The binder covers a patch of helices and loops on an IraD/Gp25-like domain-containing protein from Silvanigrellales, a surface where hydrophobic side chains lie among polar and charged ones. The binder is a nanobody, and both chains are numbered sequentially, with no antibody numbering scheme.

Target sequence: MRNIYNILNTRSSLSCSDFQECSKLSAIHFGLPSITHLSMESKIERQLLCNLVEKSINAFEHRLNFINVDFTHYDSLKKEAKLSLKAEYNEDDIVLNLILKISIWEFIVYE

Starting nanobody: QVQLVESGGGLVQPGGSLRLSCAASGFTFDIFLMAWFRQAPGKEREGVSWLFTDNGRTTYVDSVKDRFTISRHNANNTVYLQMNMLKPEDTAIYYCAALTSPPDGNILEFYEYWGQGTQVTVSS

Predicted starting complex, target first:
Amino acid sequence: MRNIYNILNTRSSLSCSDFQECSKLSAIHFGLPSITHLSMESKIERQLLCNLVEKSINAFEHRLNFINVDFTHYDSLKKEAKLSLKAEYNEDDIVLNLILKISIWEFIVYE
Amino acid sequence: QVQLVESGGGLVQPGGSLRLSCAASGFTFDIFLMAWFRQAPGKEREGVSWLFTDNGRTTYVDSVKDRFTISRHNANNTVYLQMNMLKPEDTAIYYCAALTSPPDGNILEFYEYWGQGTQVTVSS
Repeated sequence: MRNIYNILNTRSSLSCSDFQECSKLSAIHFGLPSITHLSMESKIERQLLCNLVEKSINAFEHRLNFINVDFTHYDSLKKEAKLSLKAEYNEDDIVLNLILKISIWEFIVYE
Repeated sequence: QVQLVESGGGLVQPGGSLRLSCAASGFTFDIFLMAWFRQAPGKEREGVSWLFTDNGRTTYVDSVKDRFTISRHNANNTVYLQMNMLKPEDTAIYYCAALTSPPDGNILEFYEYWGQGTQVTVSS
């Protein structure tokens, strides 16, 4: 859990486009590209967020397999986006809830 | 017990210098990569500088190139960040992080160990 938190709350050195195009991410690219330009009201940009999160977790959390990230809900009053991360850990299925607090640009990770 | 302990933070005027230290102890495996990260108030944590211990290669984020220098003192297992020509935008909590090389040779792509952070404030 701590590594997932660190990945999501560390800004990658790559732009969104370079991050998506990079075939081999290394430790100097650790984290998630800046997402402050994405609108949580846009379905296309919600999907881009999910794709970035999936790629980052795949690259930097090798203990998880079959990672799938879905956008669940955006609460415009609280300025919070909720995502669901589903994966396999030690042959067990796990689900993590990811909340992005847009006011401070912080992900909170819990089961 | 594995620990990374940062020190050397403080308050400094613009144009000044500070040297941060990161003392590593309790590691069972060789450290492959030492890194400095920083987090300014209201911003995401970002990488600042990296030092690869196998060949001594260093890398820096563009905003600190030619101002910051990462170095290592092998005898003390300590990594330093020399910060010169400091600007108000360098104000942040600075974290040391480490990635080890286990005996099976599989290098992890994530930072398993992080320090508690040391505050650097640059104010005019």

At the start, the nanobody's framework residues Phe37 and Trp114 rest against target Thr10 and Asn6, while Glu44, Arg45 and Glu46 gather around target Arg11. Trp50 and Phe52 of CDR2 meet target Ile28, and CDR3 residues 108 to 111 lie across target Asn3, Ser26, Ala27, Phe30, Phe60 and His62. All structures and outcomes here come from computational prediction and scoring, untested by experiment. Each mutation is made on the best design so far, called the template, and compared with it.

What does Y111F, in CDR3, do to the design? The modelled interaction gets weaker. Tyr111 lies against target Ala27 and Phe30 and forms a hydrogen bond with the Ala27 backbone. Phenylalanine keeps the packing but has no hydroxyl, and the bond disappears, which probably accounts for the loss.

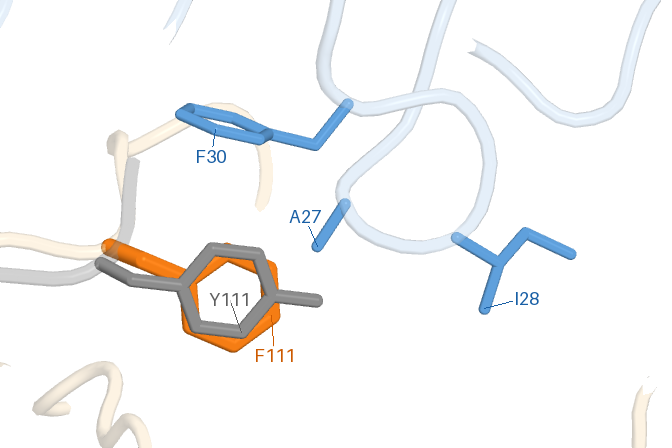
Y111F is shown with the old side chain in gray, the new one in orange, and target Ala27, Ile28 and Phe30 in blue. Throughout, dashed lines are the polar contacts of just the one model drawn; only those that persist from model to model count as bonds in the text.

How does a small polar side chain fare there, in Y111N? It scores far below the template. The variant cannot be placed reliably on the target, so its contacts are unknown. Asparagine is presumably too short to reproduce either the ring's packing or the hydroxyl's reach to target Ala27.

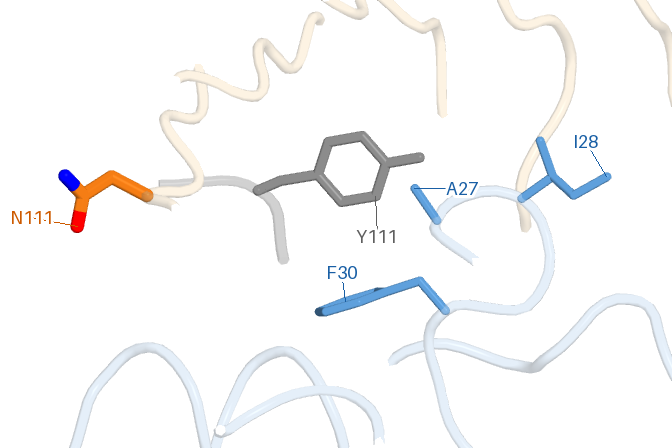
Y111N is overlaid on the template's pose beside target Ala27, Ile28 and Phe30.

What if F110Y adds a hydroxyl to the neighbouring CDR3 ring? The score is about the same, and the template stays. Phe110 touches target Asn3 and His62, whereas Tyr110 touches Asn3 and Phe60. In this pose, exchanging one ring partner for another appears to be an even trade.

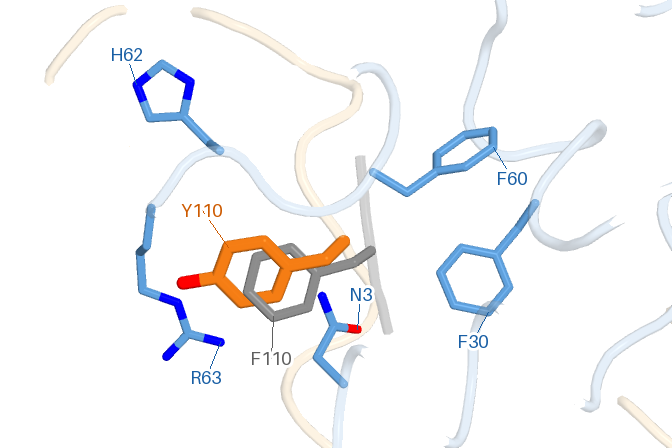
F110Y is shown among target Asn3, Phe30, Phe60, His62 and Arg63.

What follows when L108G removes a CDR3 side chain altogether? The variant scores level with the template and is not kept. Leu108 leans on target His62, while glycine only grazes Ala59, Phe60 and His62. The leucine's packing seems to contribute little at this stage.

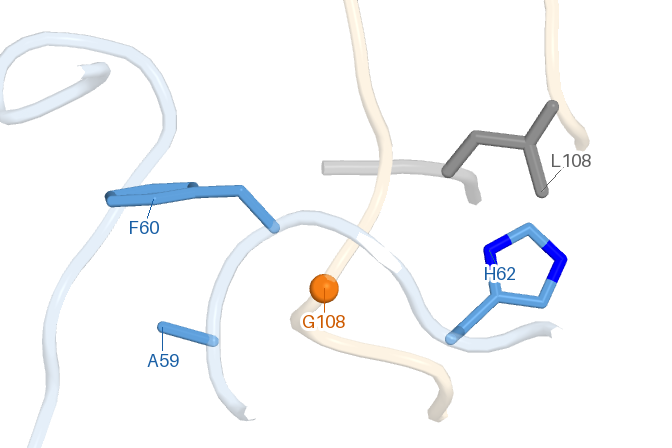
L108G appears with the old binder overlaid on the new pose, near target Ala59, Phe60 and His62.

What is the effect of P102D, earlier in CDR3? The modelled interaction gets stronger, and this variant becomes the template. Neither Pro102 nor Asp102 has a steady contact with the target, but the interface changes further along the loop. Binder Ile107 and Leu108 gain backbone hydrogen bonds to target His62, and Leu108 shifts its packing from His62 to Arg63. Binder Phe52 leaves target Ile28, and Glu109 leaves target Ser26.

In the new arrangement, Glu109 forms a salt bridge with target Arg63, and Phe110 sits among target Ala27, Phe30, Phe60 and His62. Proline restricts the backbone, so replacing it may let CDR3 settle against the target loop, although the aspartate could also play a part.

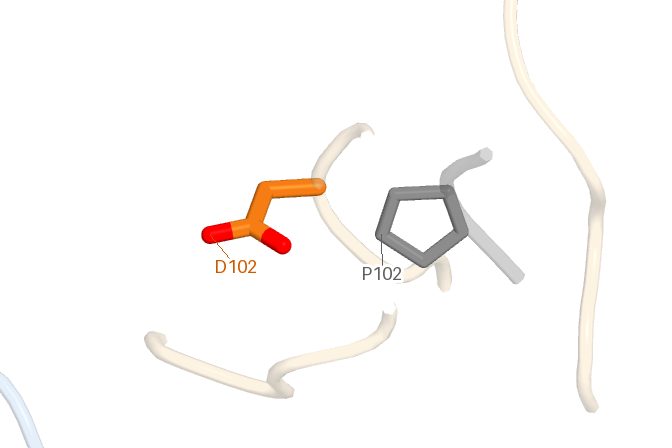
P102D is shown with no target residue close enough to draw.

With Asp102 in place, how does the branched side chain of F110I compare? It is inferior by the score. Phe110 has both its cluster of packing partners and a main-chain hydrogen bond with target Phe60, but Ile110 rests only on target Asn3. The bonds from binder residues 107 and 108 to target His62 also go, as does the Leu108 contact with Arg63. The flat ring probably anchors this whole stretch of CDR3.

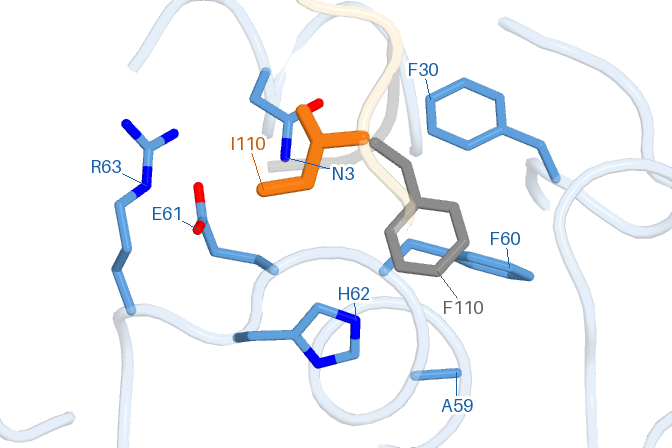
F110I is shown with target Asn3, Phe30 and Ala59 through Arg63.

What happens when L99Y puts a larger residue near the start of CDR3? The variant scores below the template. Leu99 only brushes target Ala27, and tyrosine makes fuller contact with it. Binder Phe52 also regains target Ile28, and Phe110 picks up target Asn3 and Arg63. However, residues 107 and 108 lose their bonds to target His62, and Leu108 leaves Arg63. The added packing apparently cannot repay those losses.

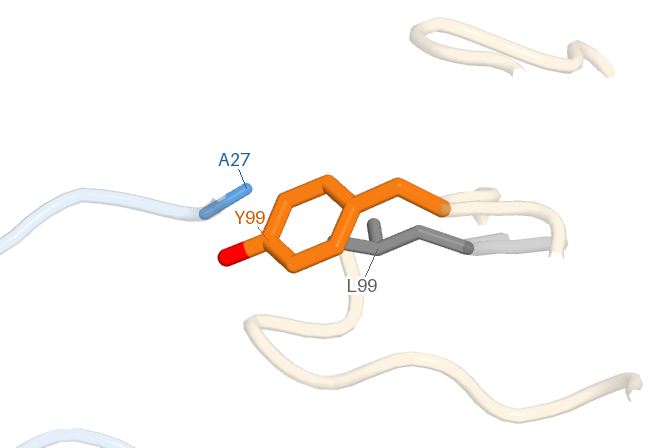
L99Y is shown next to target Ala27.

How does the design respond to an amide in CDR3, with F110Q? The predicted interaction weakens. Gln110 merely skims target Asn3 and residues 60 to 63, without the ring's packing or the backbone bond to Phe60. Binder Glu109 gains a hydrogen bond to the target's Ala27 backbone, but residues 107 and 108 again lose their hold on His62 and Arg63. A flexible polar chain seems a poor match for this largely hydrophobic site.

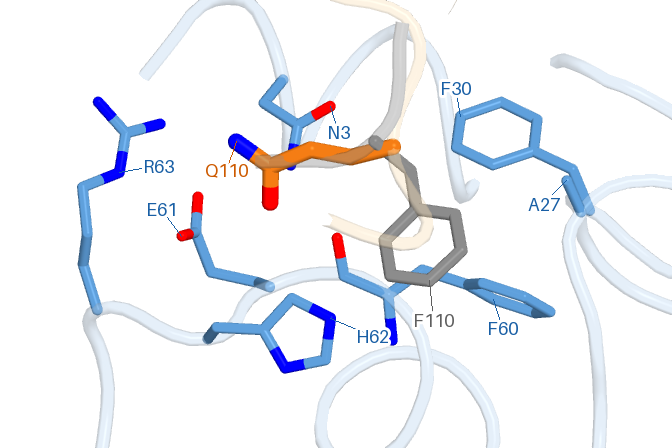
F110Q is shown with target Asn3, Ala27, Phe30 and Phe60 through Arg63.

What does L33P do in CDR1? It scores below the template. Leu33 lightly touches target Ala27, and proline has no consistent contact. Binder Arg45 gains hydrogen bonds to target Asn6 and Thr10, and Leu99 closes on Ala27, yet the links from residues 107 and 108 to target His62 and Arg63 are lost. Proline may distort the backbone beside CDR3 and so change how the nanobody sits.

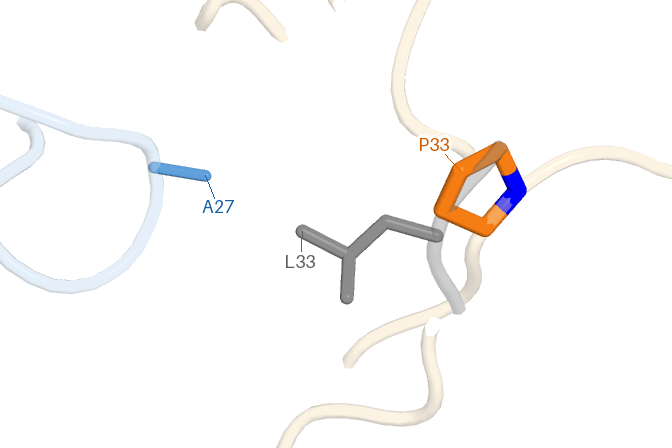
L33P is shown beside target Ala27.

What comes of neutralizing a CDR3 charge with E109Q? The score is essentially unchanged, so Glu109 stays. Both side chains lie against target Asn3 and Arg63, and glutamine replaces the salt bridge to Arg63 with a hydrogen bond. A neutral partner of similar size appears to satisfy the arginine about as well.

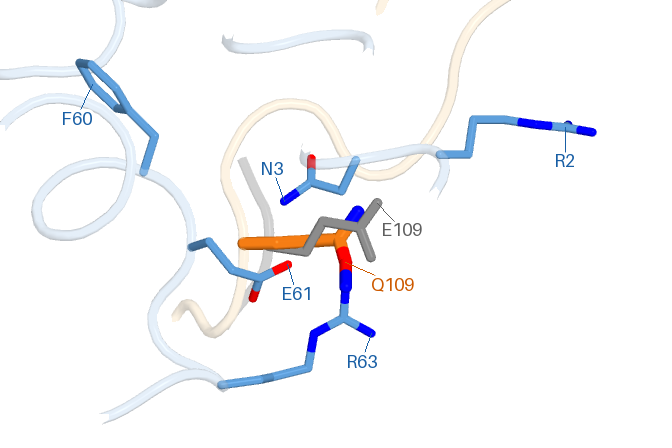
E109Q is shown with target Arg2, Asn3, Phe60, Glu61 and Arg63.

And what of shortening an acidic CDR3 side chain, with E112D? The variant is superior by the score and becomes the template, carrying Asp102 with it. Neither Glu112 nor Asp112 keeps a steady contact with the target, so the contacts do not explain the gain.

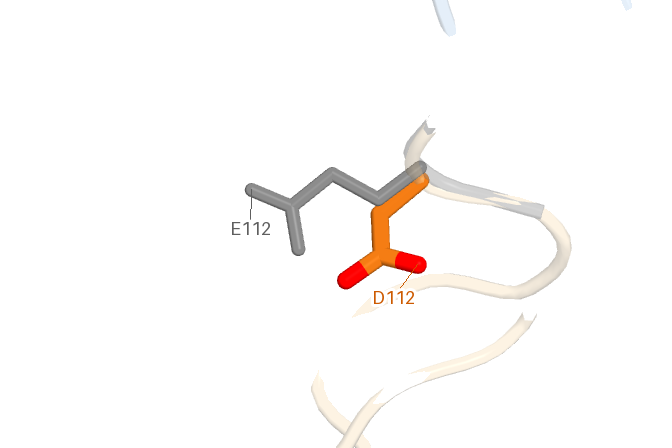
E112D is shown with no target residue near enough to include.

How does Y111E, another acid in CDR3, perform? The modelled interaction gets much weaker, and no dependable pose emerges. The template's Tyr111 still covers target Ala27 and Phe30 and bonds to the Ala27 backbone. Glutamate, like asparagine, lacks the ring, which is the likely common cause. Placing a charge against these nonpolar residues may add to the cost.

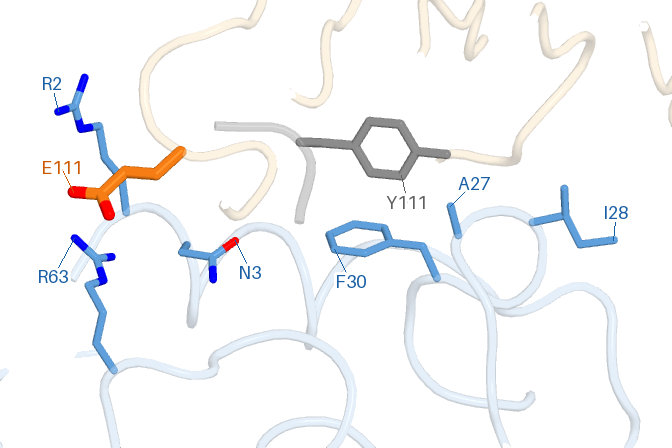
Y111E is overlaid on the template's pose near target Arg2, Asn3, Ala27, Ile28, Phe30 and Arg63.

What does L99D do near the base of CDR3? It is inferior by the score. Aspartate, like leucine, makes only glancing contact with target Ala27. Elsewhere, binder Arg45 gains hydrogen bonds to target Asn6 and Thr10, while Phe37 loses target Phe30 and Phe110 loses its backbone bond to target Phe60. Since tyrosine also disturbs other contacts, Leu99 may serve mainly to support the loop's position.

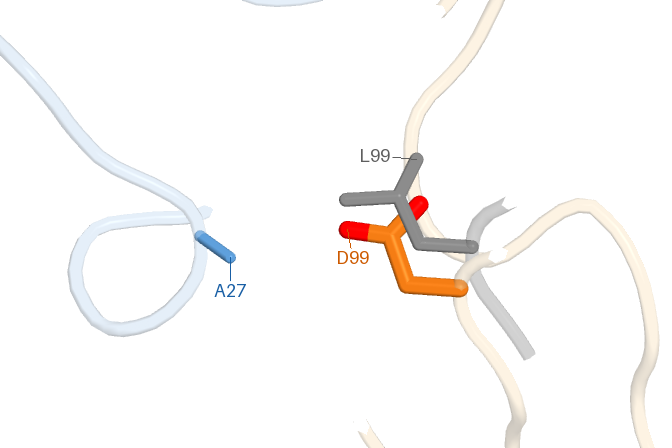
L99D is shown next to target Ala27.

How does F110Y fare on a template containing Asp102 and Asp112? This time it scores below the template. Tyr110 keeps the packing against target Ala27, Phe30, Phe60 and His62, along with the backbone bond to Phe60, so the contacts give no explanation. Possibly the ring's present surroundings accommodate a hydroxyl less easily than those of the starting pose. A mutation that is neutral on one template need not be neutral on another.

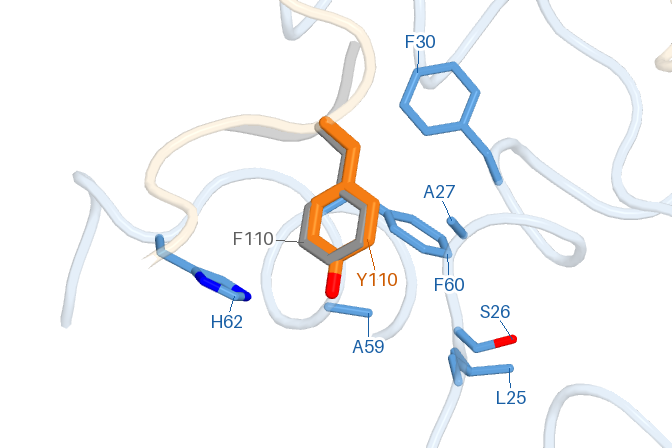
F110Y is shown among target residues including Ala27, Phe30, Phe60 and His62.

What results from L33I, which moves a branch point in CDR1? The modelled interaction holds steady, and the template is retained. Both isomers just brush target Ala27. Unlike proline, isoleucine keeps an ordinary backbone and similar hydrophobic bulk, which may be all this position needs.

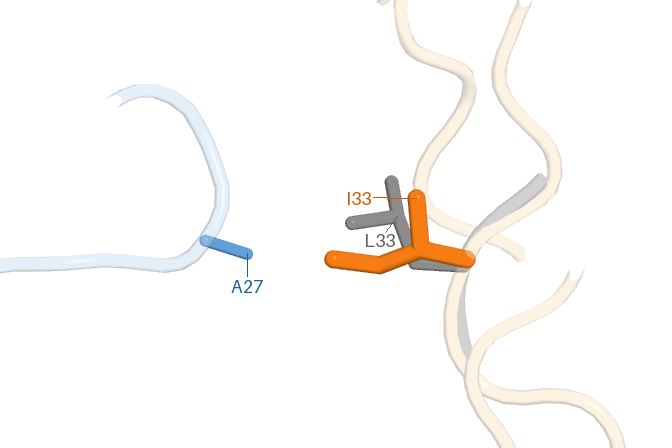
L33I is shown beside target Ala27.

What if I107Y brings an aromatic ring into the middle of CDR3? The variant scores far below the template. Ile107 bonds to target His62 through its backbone, whereas Tyr107 has no lasting target contact. The main-chain bonds from Leu108 to target His62 and from Phe110 to target Phe60 vanish as well. Isoleucine's compact, branched side chain probably helps shape the loop so that its backbone can meet the target.

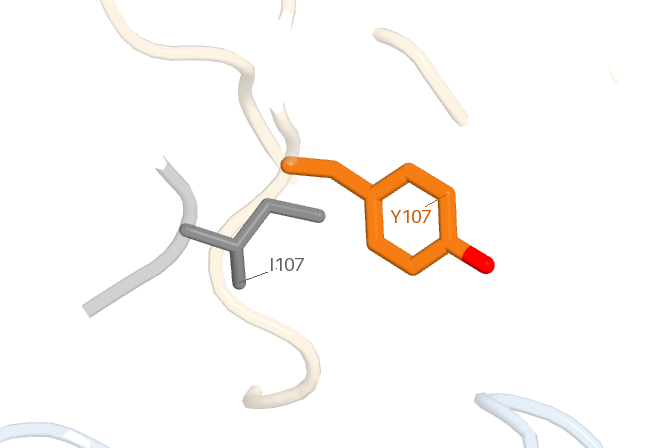
I107Y is shown with no target residue within drawing range.

What does reversing a CDR3 charge with E109R do? The predicted interaction gets weaker. Arg109 still touches target Asn3 and Arg63 and also reaches Glu61, but the salt bridge gives way to two positive charges close together. Because neutral glutamine is tolerated, repulsion from Arg63 is a likelier cause than the missing salt bridge alone.

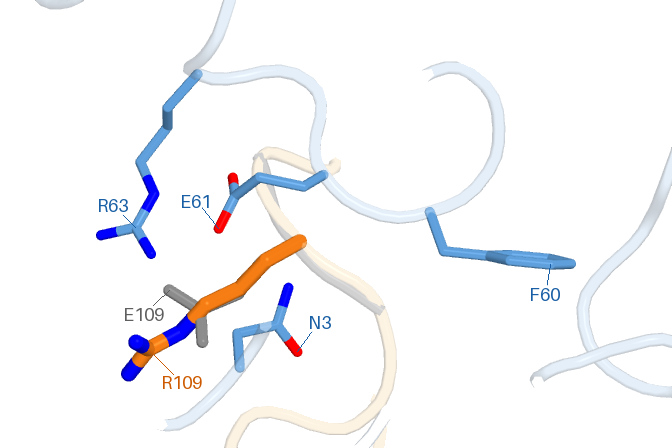
E109R is shown with target Asn3, Phe60, Glu61 and Arg63.

The best design overall is P102D+E112D. It scores far above the starting nanobody, and its interface is predicted with moderate confidence.

Final sequence: QVQLVESGGGLVQPGGSLRLSCAASGFTFDIFLMAWFRQAPGKEREGVSWLFTDNGRTTYVDSVKDRFTISRHNANNTVYLQMNMLKPEDTAIYYCAALTSDPDGNILEFYDYWGQGTQVTVSS

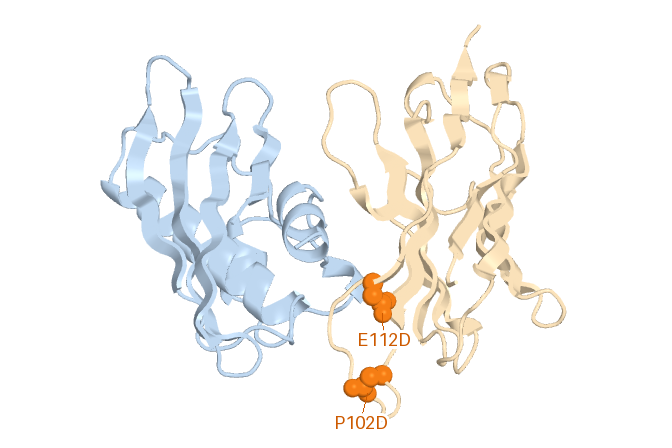
The whole final complex is shown with the target in pale blue, the binder in pale orange, and binder Asp102 and Asp112 as orange spheres.

Against this target, the predictions favor an interface carried by CDR3 residues 107 to 111. Position 111 does best with tyrosine, whose ring covers target Ala27 and Phe30 while its hydroxyl reaches the Ala27 backbone. Position 110 does best with phenylalanine, set among target Ala27, Phe30, Phe60 and His62. Position 109 suits a hydrogen-bond acceptor for target Arg63, either glutamate or glutamine. The backbones of Ile107, Leu108 and Phe110 bond to target His62 and Phe60. Around them, binder Phe37, Glu44, Arg45, Trp50 and Trp114 contact target Asn6, Thr10, Arg11, Ile28 and Phe30, though no trial tests their importance.

The predictions also favor aspartate at binder positions 102 and 112, away from steady contact, with leucine at 99 and leucine or isoleucine at 33. They disfavor removing the ring at 110 or 111, adding a hydroxyl at 110 in the final arrangement, arginine at 109, tyrosine at 107, proline at 33, and tyrosine or aspartate at 99. New contacts elsewhere are not predicted to make up for breaking the backbone hydrogen bonds between CDR3 and the target.